# A nanobody against an integrase DNA-binding domain

A phenylalanine on a short strand marks this site on the integrase DNA-binding domain-containing protein from Campylobacterales. Beside it lie a loop, a helix mixing hydrophobic and polar side chains, and a more basic helix. Nothing here was made or assayed: every structure and binding effect is a computed prediction.

Target sequence: MYIHTTQSLTDSDIEKAQPSHSNRKLYDENGLYLLIKTTGGKLWRLKYTYAGVEQSVTFGTYPTLSLSDARAICAQHHADIAQGVDPSHKRKALKQRAISDSL

Starting nanobody: EVQLVESGGGLVQAGGSLRLSCAASGFALSTALNTWYRQAPGKEREWVAAINTGGNTVYADSVKGRFTISRDNSKNTVYLQMNSLKPEDTAVYYCNVFRLQADGGLIPYWGQGTQVTVSS

The predicted pose of the binder on its target:
Amino acid sequence: MYIHTTQSLTDSDIEKAQPSHSNRKLYDENGLYLLIKTTGGKLWRLKYTYAGVEQSVTFGTYPTLSLSDARAICAQHHADIAQGVDPSHKRKALKQRAISDSL
Amino acid sequence: EVQLVESGGGLVQAGGSLRLSCAASGFALSTALNTWYRQAPGKEREWVAAINTGGNTVYADSVKGRFTISRDNSKNTVYLQMNSLKPEDTAVYYCNVFRLQADGGLIPYWGQGTQVTVSS
Repeated sequence: MYIHTTQSLTDSDIEKAQPSHSNRKLYDENGLYLLIKTTGGKLWRLKYTYAGVEQSVTFGTYPTLSLSDARAICAQHHADIAQGVDPSHKRKALKQRAISDSL
Repeated sequence: EVQLVESGGGLVQAGGSLRLSCAASGFALSTALNTWYRQAPGKEREWVAAINTGGNTVYADSVKGRFTISRDNSKNTVYLQMNSLKPEDTAVYYCNVFRLQADGGLIPYWGQGTQVTVSS
């Protein structure tokens, strides 16, 4: 999928955003967005295309990760994707190993 | 305990160079996303360079071609080589890492910062 956006978030946008009857998305640039859950949780997510398939990955929460932090992580994810590394695949492999090792 | 200690800051004339170091303890830098940030007086902190677990690097447009991030895993140290310095590069520079937690989330850790002052 071709990601193209003219919208940029500010810290004020994030702090003022309130949860709603349904999940909300606040978009930044380059596929980065903040998902605001109905319960009030704020999750940093990256929407990206890998091997022709559109995917999203959650990589942290606001305010633990600031907007600037999320942008730095996003830039790193895109650099990895450009080198053939899928961020979601690494997370899936980690979770699978942790389950196997606990037995 | 995770600790990050920056060094190498100082006063330098425009056009000069500095190399910043960030020594880590309590974890291996090779397992984390390593990022340099800077904060100028009255401005928000901004990232400038990052290096990931695989050694892939990215730079903010404002420093691209002038700054180089690198890592020495045997010394558990990350570096920022800053060349062709400009007065607008004056800031406190912070070493940061993002460490992956078991739940898949990233958690930030910060050093204390080192001052870089570029005089015209």

Numbering is sequential along each chain, rather than following an antibody scheme. In the starting model, the binder's CDR3 loop reached that phenylalanine, target Phe59, while CDR2 met target Gln76, Ala79 and Asp80. Each design was built on the best design so far and compared with it.

## The central helix and its neighboring loop

The first design carried N52T/N56Y/L106I. In CDR2, Asn52 had hydrogen-bonded to target Gln76 and Asp80, and Asn56 to Gln76 and Ala79. In CDR3, Leu106 had lain against target Phe59 and Ile73, with a backbone hydrogen bond to Phe59. If these replacements were made, binding would probably be severely compromised. No reliable pose emerged, so the cause could not be traced.

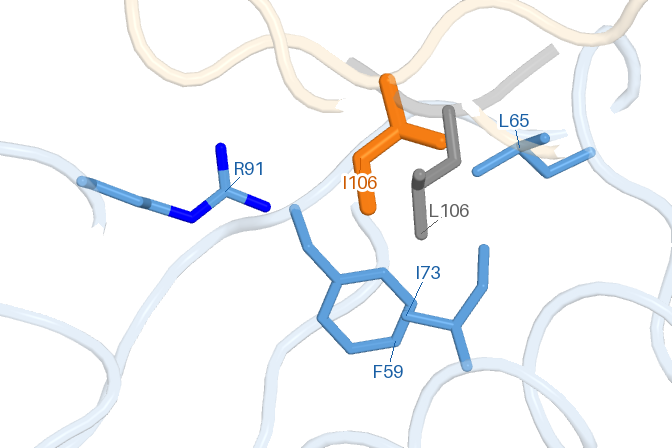
L106I near target Phe59 and Ile73, with the old side chain gray, the new one orange and target residues blue. Dashes in these pictures mark polar contacts in a single prediction; the text counts only contacts that most of the models share.

L33Y/N52G/F98M changed binder Asn52 again, along with CDR1's Leu33, which touched target Ile73 and Gln76, and CDR3's Phe98, which covered target Leu65, Asp69 and Ile73. The combination likely made a much looser binder. Met98 kept the same partners, but Tyr33 traded Ile73 for target Leu94, and Gly52 lost Asp80. Binder Leu106 also lost its backbone bond to target Phe59, suggesting a disturbance across the interface.

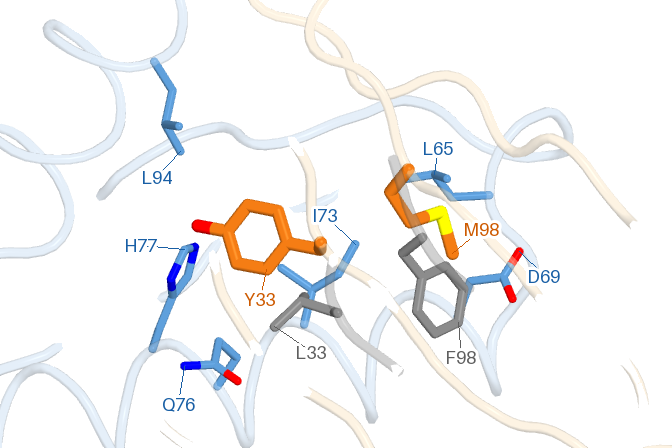
F98M and L33Y near target Leu65, Asp69, Ile73, Gln76 and Leu94.

P108H replaced a CDR3 proline resting on target Thr64 and Leu65. Upon this replacement, the complex was predicted to form far less readily, and no dependable pose was found. Histidine may have fitted poorly against the target loop, or failed to hold CDR3 in shape.

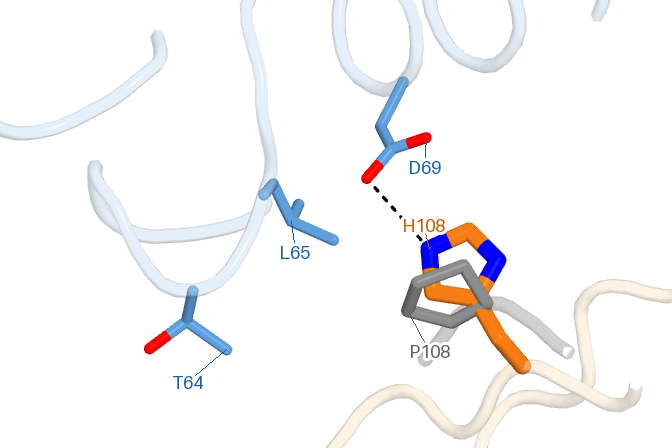
P108H beside target Thr64, Leu65 and Asp69.

N52T/V58M/L106M/P108K revisited binder Asn52, Leu106 and Pro108 and added CDR2's Val58, which sat on target Ala75 and Gln76. The predicted takeaway was that binding held steady. The pose shifted, and Thr52 lacked the old hydrogen bonds, but Met106 kept the backbone bond to target Phe59. Lys108 bonded to the backbone of target Thr64 and formed a salt bridge with Asp69, perhaps offsetting the losses. The starting design stayed in place.

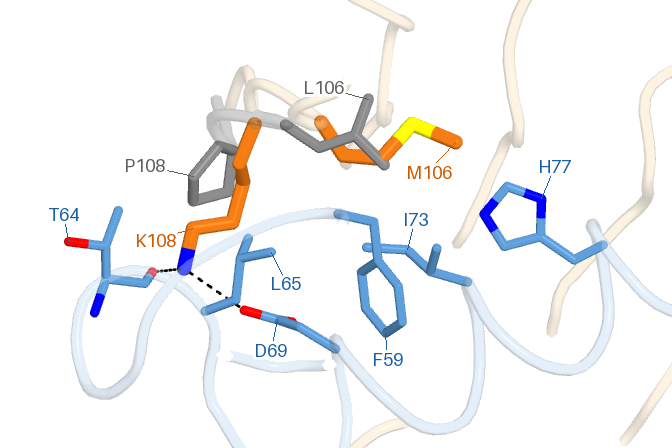
L106M and P108K near target Phe59, Thr64, Asp69 and Ile73.

## CDR3 between the strand and the basic helix

L100F enlarged a binder side chain that touched target Leu94. With this replacement, predicted binding stayed put. The ring still met only Leu94, so its extra bulk apparently bought little, and it was not retained.

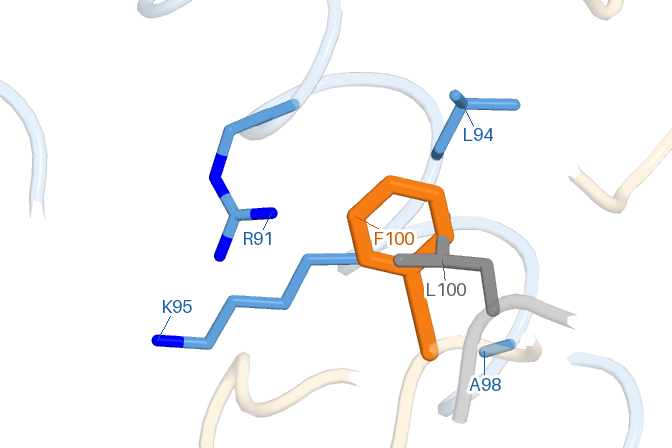
L100F beside target Arg91, Leu94, Lys95 and Ala98.

G105L added a side chain where the binder had only grazed target Phe59 and Gly60. If it were made, binding would probably be improved. Leu105 settled against Gly60. Glycine leaves a strand's surface exposed, and the leucine plausibly covered that space. This became the best design so far.

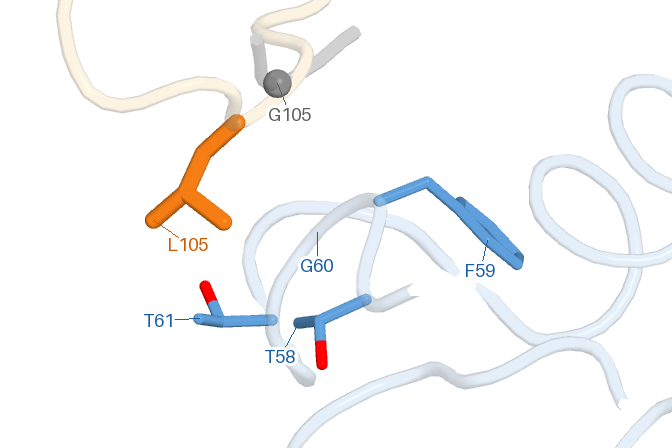
G105L beside target Thr58, Phe59, Gly60 and Thr61.

F98T removed the binder's ring from target Leu65, Asp69 and Ile73. It likely made a far weaker binder. Thr98 scarcely reached Leu65 and Ile73, suggesting that a short, polar side chain left this hydrophobic patch uncovered.

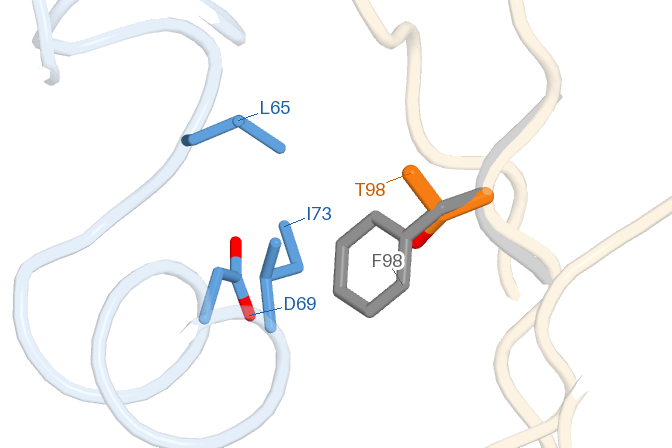
F98T beside target Leu65, Asp69 and Ile73.

L100G removed a binder side chain then touching target Leu94 and Lys95. Upon this replacement, the modelled complex formed about as readily. Gly100 merely brushed target Ala98, while binder Asp103 gained a backbone bond to target Arg91 and Leu105 spread onto target Thr58 and Phe59. Position 100 thus seemed tolerant in both directions of size, though Leu100 was kept.

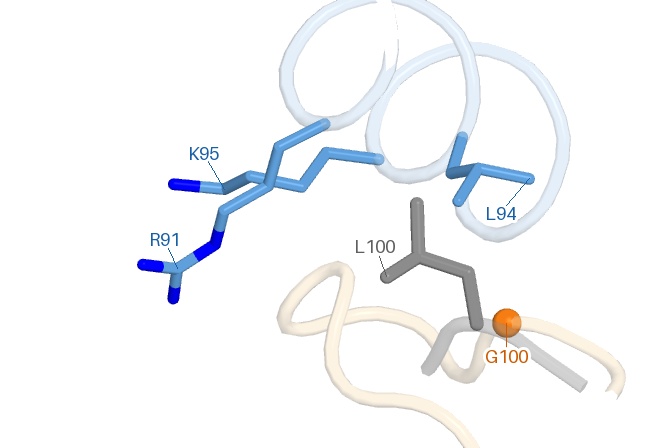
L100G beside target Arg91, Leu94 and Lys95.

## The CDR2 edge and the hydrophobic center

G54E/N56T/L106Y altered both loops. Binder Gly54 had skimmed target Lys90, Asn56 had bonded to target Gln76, Ala79 and Asp80, and Leu106 had covered target Phe59 and Ile73. The takeaway from the prediction was that binding improved. Tyr106 preserved its predecessor's contacts, including the backbone bond. Thr56 bonded to target Gln83, while Glu54 found no stable partner. The larger ring may have filled the site better, but its contribution was not isolated. All three were carried forward.

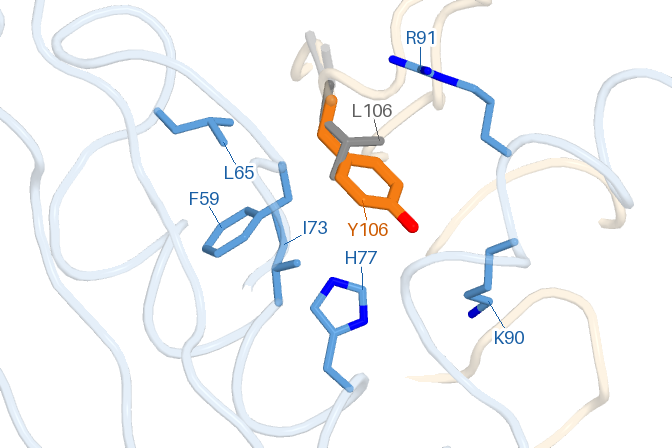
L106Y near target Phe59, Leu65, Ile73 and His77.

T53D/E54Q/L100F/P108L changed two CDR2 residues without steady partners, plus binder Leu100 on target Leu94 and Pro108 on target Thr64 and Leu65. With these replacements, predicted binding went down sharply. Asp53 formed a salt bridge with target Lys90 and Phe100 spread along the basic helix, but Leu108 only grazed target Leu65 and Asp69. Since L100F alone had seemed neutral, weaker packing at position 108 was a plausible, unproven cause.

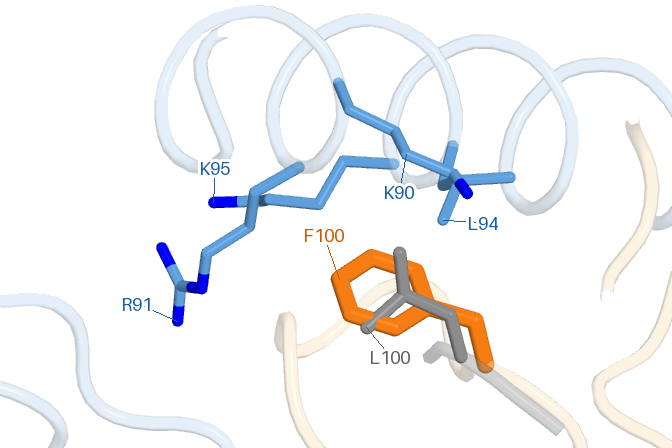
L100F near target Lys90, Arg91, Leu94 and Lys95.

T31S/F98Y/Y106F involved CDR1's Thr31, which had no lasting contact, and the binder's rings at 98, on target Leu65, Asp69 and Ile73, and 106, on target Phe59 and Ile73. If these replacements were made, binding would probably be compromised. Ser31 reached target Arg97, and Phe106 added Leu65. Tyr98 bonded to Asp69, while the binder's framework Tyr37 lost its hold on that residue. The new hydroxyl may simply have displaced an existing partner.

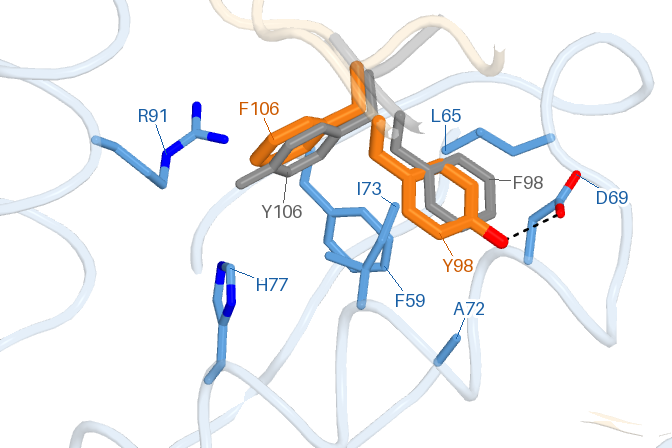
Y106F and F98Y near target Phe59, Leu65, Asp69 and Ile73.

F98Y/G104T/L105D changed the same Phe98, along with binder Gly104, which brushed target Thr58, Phe59 and Arg91, and Leu105, which covered target Thr58 through Gly60. This likely made the binder much looser. Thr104 bonded to Arg91, but Asp105 retained only Gly60, and Tyr98 again took Asp69 as Tyr37 lost it. Putting a charge in place of the leucine may have added to the cost.

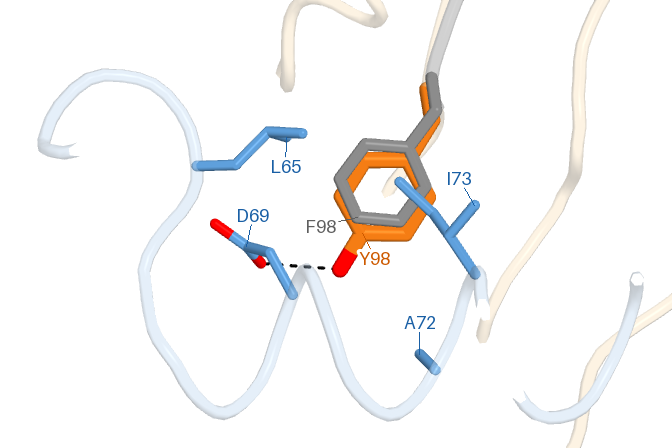
F98Y beside target Leu65, Asp69, Ala72 and Ile73.

## The helix faces and the surrounding loops

T35L/V58L/L100Q replaced binder Thr35, which barely reached target Ala72, Val58 on target Ala75 and Gln76, and Leu100 on target Leu94. Upon these changes, the complex was expected to form less readily. Leu35 and Gln100 gained no partners, while Leu58 added target Ala79. The binder's Trp47 lost target Ala75, and Tyr37 no longer lay against target Asp69, so extra bulk may have lifted the framework from the helix.

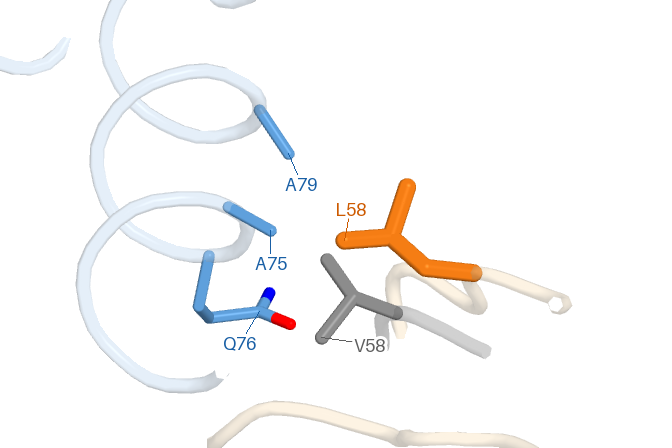
V58L beside target Ala75, Gln76 and Ala79.

In N52S/T53P/A102I/I107L, binder Asn52 had bonded to target Gln76 and Asp80, and Thr53 had lacked a steady partner. In CDR3, Ala102 had made a backbone bond to target Arg91, and Ile107 had skimmed target Thr64. Here the computed takeaway was improved binding. Ser52 kept the Asp80 bond, Ile102 lay against target Leu94 and Ala98, and Tyr106 gained target His77. Pro53 and Leu107 made only glancing contact. Added hydrophobic burial or a stiffer CDR2 could have helped, and all four were carried forward together.

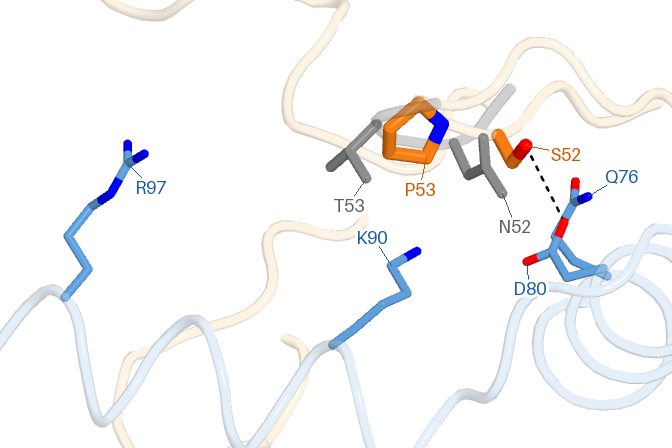
N52S and T53P near target Gln76, Asp80 and Lys90.

I51V/F98L/L105S/Y106R changed binder Ile51, which grazed target Gln76, and three CDR3 residues: Phe98 over target Leu65 and Ile73, Leu105 on the strand, and Tyr106 on target Phe59, Ile73 and His77. With these replacements, predicted binding fell steeply. The model gave no trustworthy pose, though losing so much hydrophobic surface was a reasonable suspect.

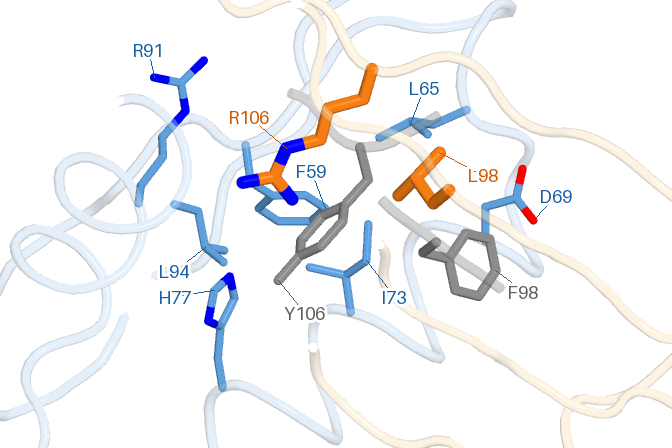
Y106R and F98L near target Phe59, Leu65, Ile73 and His77.

F98R/I102K/Y106L/P108S replaced both of those rings, plus binder Ile102 on target Leu94 and Ala98 and Pro108 on target Thr64 and Leu65. If these changes were made, binding would probably be badly compromised. The pose was again unresolved. Leu106 had been accommodated in earlier designs, so charges on hydrophobic patches or the loss of proline seemed likelier causes.

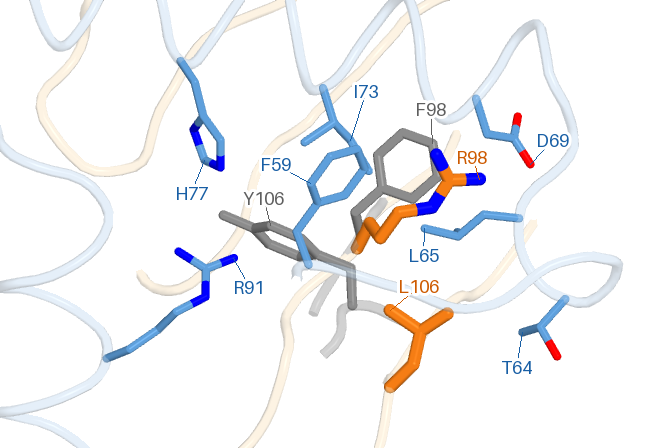
Y106L and F98R laid onto the earlier design's pose, near target Phe59, Leu65, Asp69 and Ile73.

## What the target wants

The best design overall carried N52S/T53P/G54E/N56T/A102I/G105L/L106Y/I107L. It was predicted to bind far better than the start, with a confidently modelled interface.

Final nanobody: EVQLVESGGGLVQAGGSLRLSCAASGFALSTALNTWYRQAPGKEREWVAAISPEGTTVYADSVKGRFTISRDNSKNTVYLQMNSLKPEDTAVYYCNVFRLQIDGLYLPYWGQGTQVTVSS

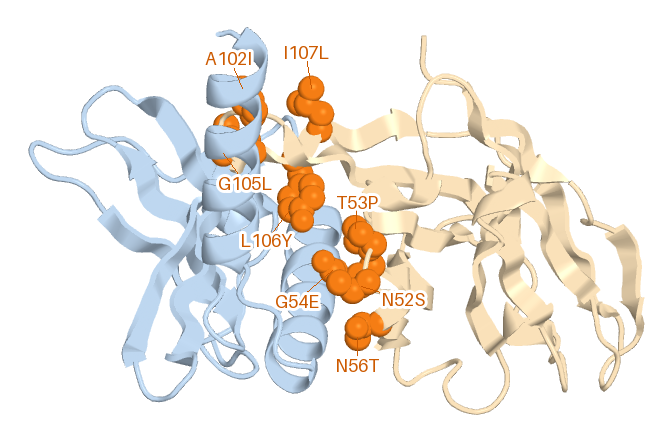
The whole final complex, with the target pale blue, the binder pale orange and side chains that differ from the start as orange spheres.

The predictions favored hydrophobic cover from CDR3. The clearest cases, each tested by a single replacement, were Phe98 over target Leu65 and Ile73, Leu105 over the strand at target Gly60, and Pro108 against target Thr64 and Leu65. Binder Tyr106, with its backbone bond to target Phe59, and Ile102 on target Leu94 and Ala98 were favored only as parts of combinations. Position 100 was forgiving.

Polar contacts suited the edges: binder Tyr37 with target Asp69, and small residues at 52 and 56 along target Gln76 to Asp80. Binder Glu54 ended up paired with target Lys90, although close to the like charge of target Asp80.

The predictions argued against replacing binder Phe98, even with tyrosine, and against histidine at 108. More tentatively, they disfavored polar side chains at 105, charges on the hydrophobic patches, and added bulk at 35 and 58 together. A new hydrogen bond or salt bridge was no guarantee of better predicted binding when existing packing was lost.